# Fitting a minibinder to a helical face of a DUF5063 protein

The surface in question, on a DUF5063 domain-containing protein from Bacteroidales, is mostly helical, with valines, leucine and tyrosines lying among charged side chains. The binder is a 71-residue miniprotein. All structures and outcomes here are computed predictions, with no affinity measurements behind them.

Target: MEGKDSIIMNRDVVEFVTVSVEFCAFLEKFEKITRREMAGYMLKVLPLIYIKATLLPKIDAIGMGEVESFVKEDDYEAVRSYVSMNFADLDTYLDVFVEDFKYSETPVMKTISEDIADIYQDVRDFVSNYRSGVEDIVVDALAQVKENFEMFWGQKLVNTMRAIHEVYYNESEE

Starting binder: DDDDDDDDDESILDKILKIPRIMGVGRLNGDDEEDVVEAIREQFPDDPDIVEVLLPSRGLFALIQKLRESL

Each design adds mutations to the best binder so far, called the reference, and they carry forward only if they improve on it.

## Helices 1 and 3 and their neighboring loops

The first design changes a loop and helix 3 with Asp47Val + Leu67Tyr. The starting binder cannot be placed reliably on the target, so the old residues have no contacts to describe. The prediction: a worse binder. Its placement is uncertain too, leaving the loss unexplained.

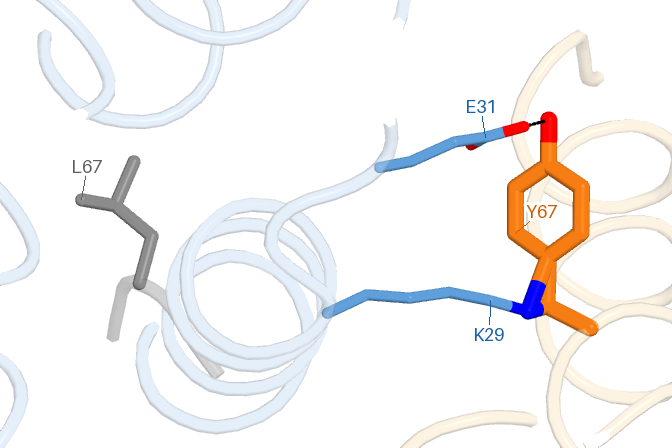
Leu67Tyr near target Lys29 and Glu31, with the old binder laid onto the new pose, the old side chain gray, the new one orange and target residues blue. Throughout, dashed lines are the polar contacts of just the one model drawn; the text goes by what most predictions agree on, which may be fewer bonds.

Asp5Glu + Ile16Val + Leu67Arg alters a loop, helix 1 and helix 3 of the same starting binder. Scoring it suggests poorer binding, again with no dependable contacts to interpret.

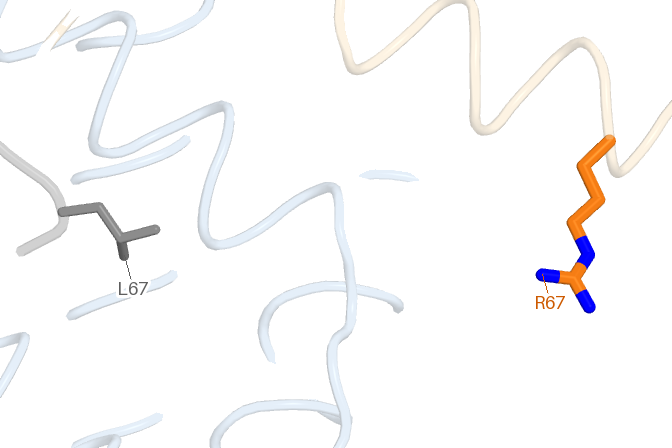
Leu67Arg, with the old binder overlaid on the new pose and no target residue near enough to draw.

Asp47Met + Ser57Asp removes an acid from a loop and adds one to helix 3. The pair is predicted to weaken binding. The binder's position remains unresolved, as does the cause.

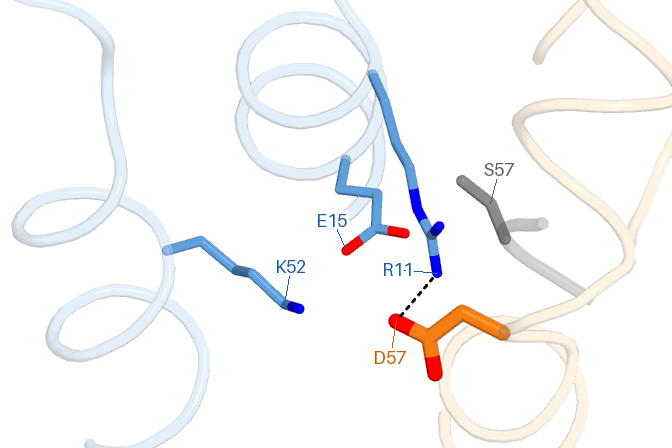
Ser57Asp with target Arg11, Glu15 and Lys52.

Ile12Thr + Ile50Leu + Val53Ile replaces one hydrophobic residue in helix 1 and two in helix 3. Per the model, it probably boosts affinity by a large margin, and it becomes the reference.

The binder now has a well-defined position. Its Thr12 rests against target Ile8 and Tyr130, while its Leu50 and Ile53 both meet target Met9. The reshaped pair may fit better around that flexible, nonpolar methionine, though no mutation can be credited alone.

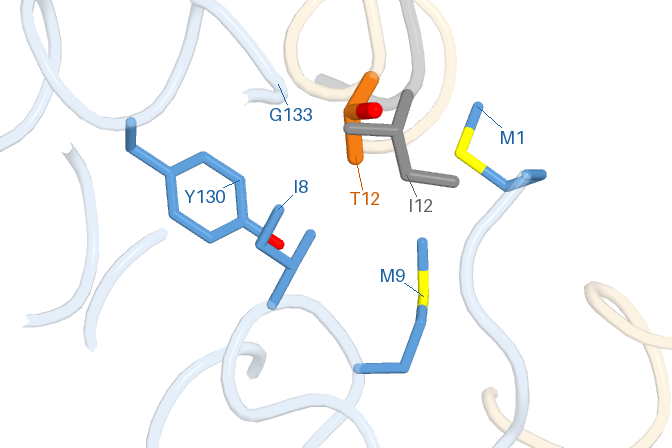
Ile12Thr among target residues including Ile8, Met9 and Tyr130.

## Around the target's Arg11, Tyr130 and Arg131

Ser11Thr + Pro56Ala changes a loop serine that grazes target Arg131 and a helix 3 proline that lies against target Arg11. Modelled in complex, this variant is seemingly a stronger binder, and both mutations are kept.

Thr11 still only grazes its partner, but Ala56 retains the packing and adds a backbone hydrogen bond to target Arg11. Binder Ile16 also gains target Tyr130, and binder Ile53 gains target Arg11 and Val14. Proline constrains the backbone and lacks an amide hydrogen, so alanine may let the helix settle more snugly.

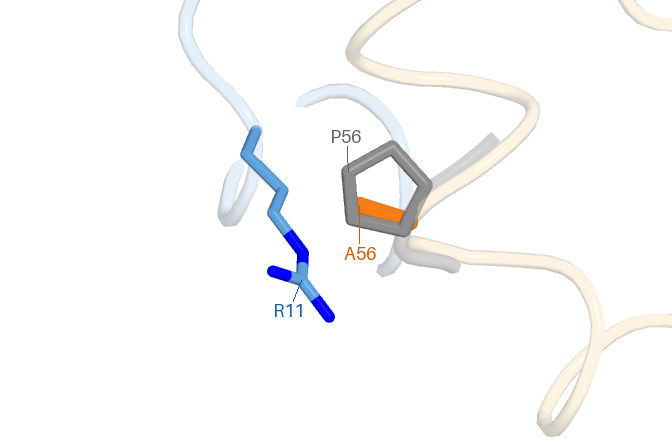
Pro56Ala beside target Arg11.

In Ile16Val + Leu54Phe + Ala56Gln, the old isoleucine touches target Val14 and Tyr130, the leucine brushes Val14, and the alanine holds Arg11. The computed result: a worse binder.

Gln56 preserves the backbone bond, but Val16 only skims target Val14 and Thr18, and Phe54 finds no lasting contact. Elsewhere, packing grows at binder positions 11 and 13 and shrinks at 50, 53 and 60, suggesting a shift that loosens helix 3.

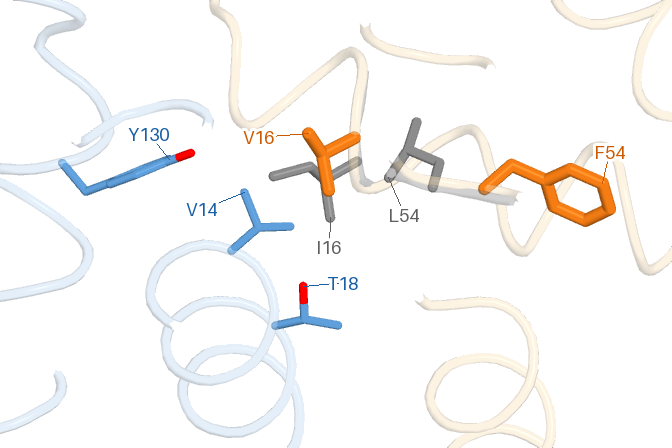
Ile16Val and Leu54Phe with target Val14, Thr18 and Tyr130.

Leu13Trp + Arg68Tyr replaces a leucine nestled against target Tyr130 and Arg131, and an arginine that forms a salt bridge with target Glu22 close to target Lys29. Scoring the pair suggests much poorer binding. The binder can no longer be placed reliably, perhaps because one or both aromatic rings fit badly.

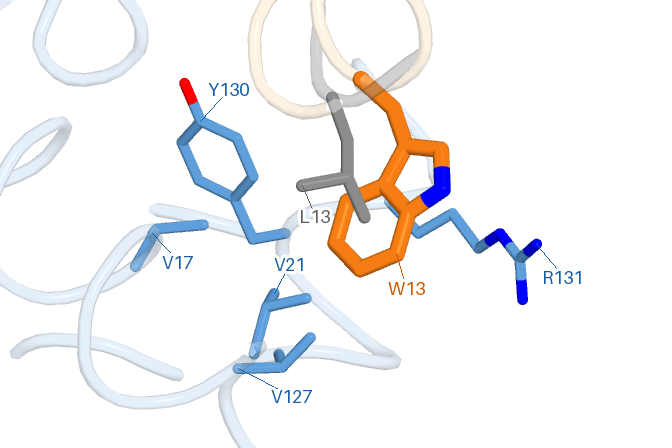
Leu13Trp with target Val17, Val21, Val127, Tyr130 and Arg131.

## Helix 3 along the target's Thr18, Glu22 and Lys44

Leu17Tyr + Leu60Ile + Ile64Gly changes three packing residues. Binder Leu17 meets target Val21, Leu60 sits among target Glu15, Thr18, Val19, Leu48 and Lys52, and Ile64 covers target Thr18, Val19 and Glu22. Together the mutations are expected to weaken binding sharply.

No trustworthy pose remains. Glycine removes a side chain and tends to destabilize helices, making it a plausible culprit, although the other changes may also contribute.

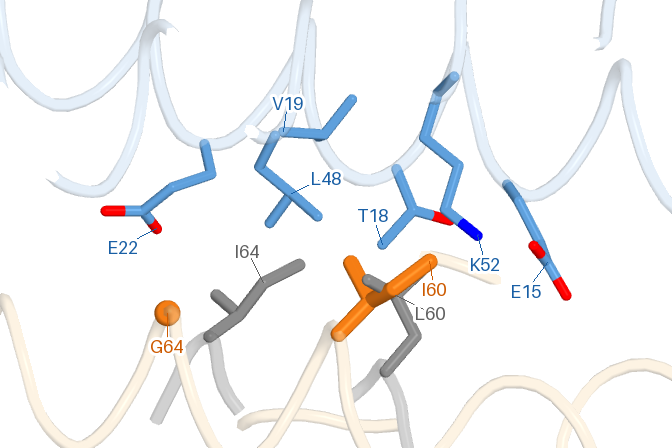
Leu60Ile and Ile64Gly facing target Glu15, Thr18, Val19, Glu22, Leu48 and Lys52.

Leu67Ile + Arg68Lys swaps a leucine touching target Lys44 and Val45, along with the arginine paired with target Glu22. Per the model, this probably raises affinity, and the design becomes the reference.

Ile67 now lies against target Tyr41 and Lys44. Lys68 still touches target Glu22, with neither the salt bridge nor the close approach to target Lys29. Relief from charge repulsion may offset the lost bridge, or the gain may come from the isoleucine's packing.

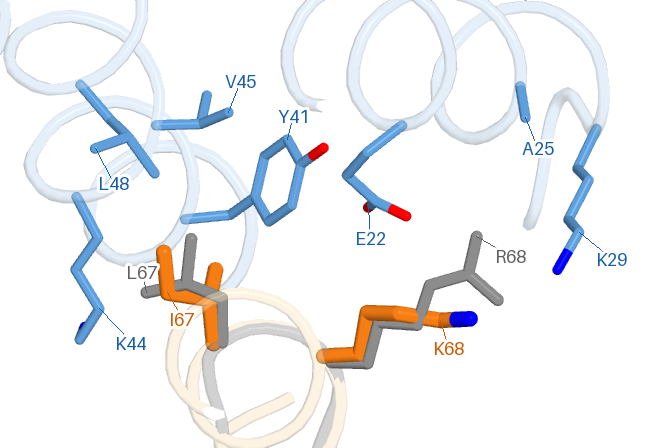
Leu67Ile and Arg68Lys with target residues including Glu22, Lys29, Tyr41 and Lys44.

## The target's Met9 loop and Val21

Glu10Asp + Ile40Val + Asp49Lys changes two residues without stable target contacts and an aspartate that brushes target Lys4 and Met9. The modelled variant appears to be a weaker binder. Lys49 does settle against target Met9, so the contacts do not explain the decline.

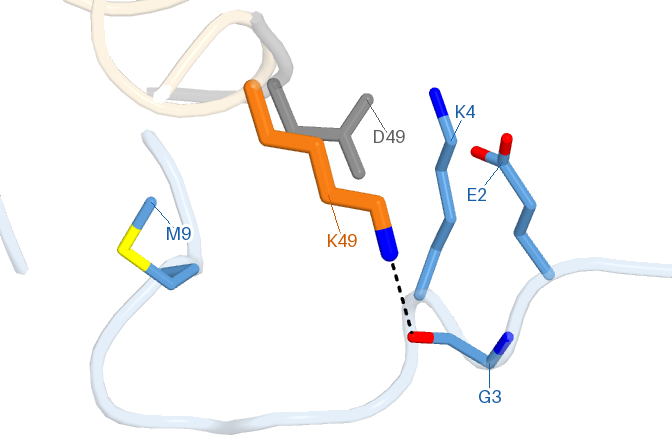
Asp49Lys near target Glu2, Gly3, Lys4 and Met9.

Asp49Asn + Leu50Phe + Leu63Arg changes that aspartate again, plus the leucines resting on target Met9 and Leu48, respectively. The prediction: a far worse binder.

Asn49 grazes target Lys4, Phe50 reaches target Met9 and Val14, and Arg63 hardly meets target Leu48. Putting a charge against a hydrophobic partner is a likely cost, and the bulkier ring need not fit better simply because it touches more.

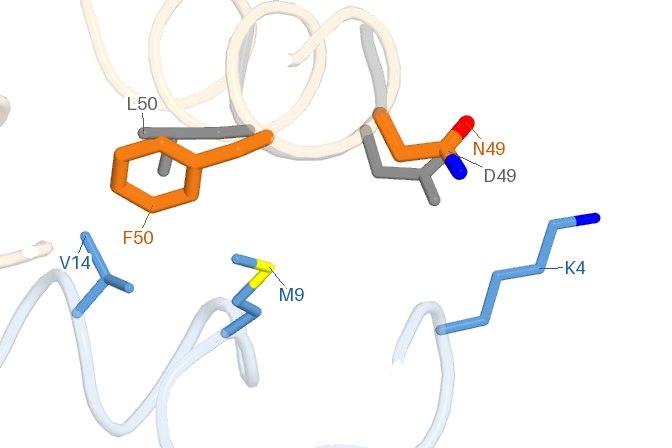
Leu50Phe and Asp49Asn with target Lys4, Met9 and Val14.

Leu17Ile + Arg27Ile alters helix 1, where the leucine touches target Val21 and the arginine has no consistent target partner. Scoring suggests poorer binding.

Ile17 keeps its contact and binder Leu13 and Ile16 gain others, but binder Ala56 stops packing against target Arg11. As with the earlier design containing Leu54Phe, helix 1 may be gaining at the expense of helix 3.

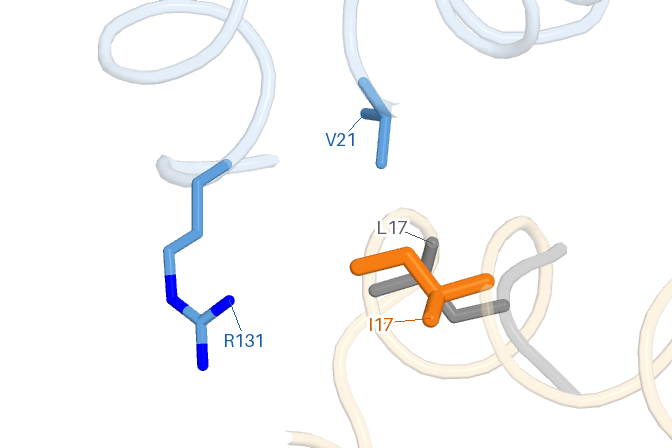
Leu17Ile with target Val21 and Arg131.

## The target's Glu15, Leu48 and Glu22

Ser57Arg + Leu60Glu replaces a serine hydrogen-bonded to target Glu15 and the leucine lodged among target Glu15, Thr18, Val19, Leu48 and Lys52. The pair is predicted to weaken binding greatly.

Arg57 forms a salt bridge with target Glu15 but approaches the positive target Arg11. Glu60 loses target Val19 and Leu48 and sits near the negative Glu15. Binder Ala56 also loses its hydrogen bond and packing with target Arg11. Repulsion and lost contacts probably outweigh the new bridge.

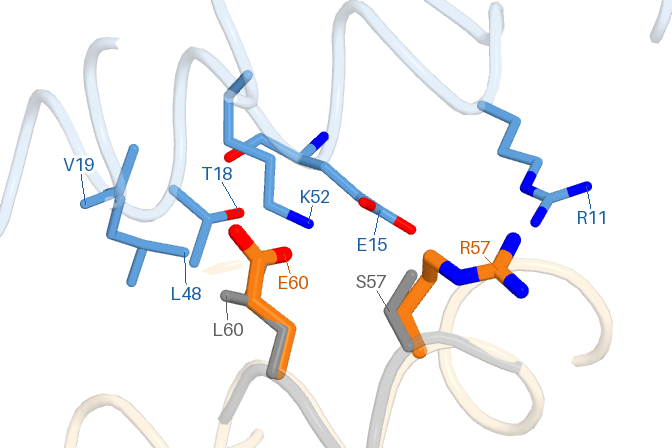
Leu60Glu and Ser57Arg among target Arg11, Glu15, Thr18, Val19, Leu48 and Lys52.

Asp14Pro + Leu63Phe + Ile67Gln changes an aspartate salt-bridged to target Arg131, the leucine on target Leu48 and the isoleucine on target Tyr41 and Lys44. Per the model, affinity probably falls steeply. The complex is too uncertain to read, though proline cannot keep the salt bridge and may distort helix 1.

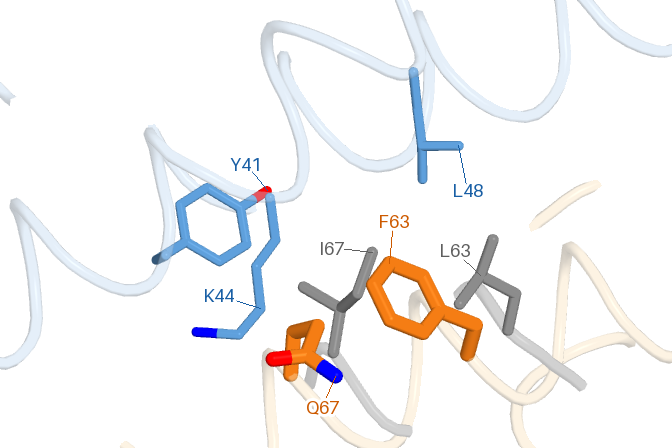
Ile67Gln and Leu63Phe with target Tyr41, Lys44 and Leu48.

Phe61Ile + Lys68Arg replaces a ring resting on target Thr18 and the lysine touching target Glu22. Modelled with the target, this variant seems to bind more weakly.

Ile61 scarcely reaches target Thr18, while Arg68 regains both the bridge to target Glu22 and the proximity to target Lys29. Reduced packing, renewed repulsion or both could be responsible.

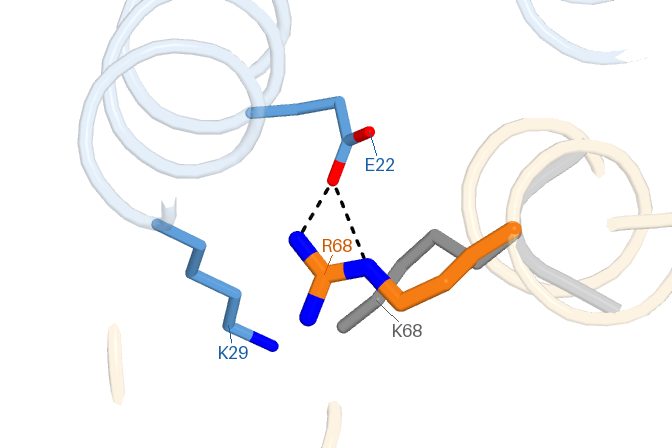
Lys68Arg with target Glu22 and Lys29.

## The whole interface

The best design carries Ser11Thr + Ile12Thr + Ile50Leu + Val53Ile + Pro56Ala + Leu67Ile + Arg68Lys. It has a confidently modelled interface and is predicted to bind far better than the start.

Its sequence: DDDDDDDDDETTLDKILKIPRIMGVGRLNGDDEEDVVEAIREQFPDDPDLVEILLASRGLFALIQKIKESL

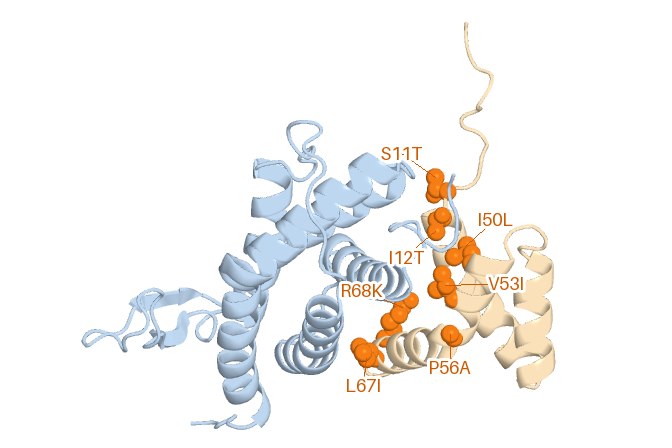
The final complex, with the target pale blue, the binder pale orange and side chains that differ from the start as orange spheres.

The predictions favor a mostly hydrophobic stripe along binder helix 3. Leu50 and Ile53 cover target Met9, while Leu60, Phe61, Leu63 and Ile64 share the patch around target Thr18, Val19 and Leu48. Ile67 and the nearby loop's Leu71 reach target Tyr41. Small residues supply hydrogen bonds, Ala56 through its backbone to target Arg11 and Ser57 to target Glu15, and lysine appears preferable to arginine at binder position 68.

On helix 1, the favored arrangement sets Thr12, Leu13 and Ile16 around target Tyr130, Leu17 on target Val21, and an acid, Asp14, opposite target Arg131.

Because the mutations come in groups, each positional preference is an inference. Taken together, the predictions argue against charges at binder positions 60 and 63, aromatic rings at 13, 17 and 50, and proline or glycine within the contacting helices. They favor snug, mostly aliphatic packing over a salt bridge that brings like charges together.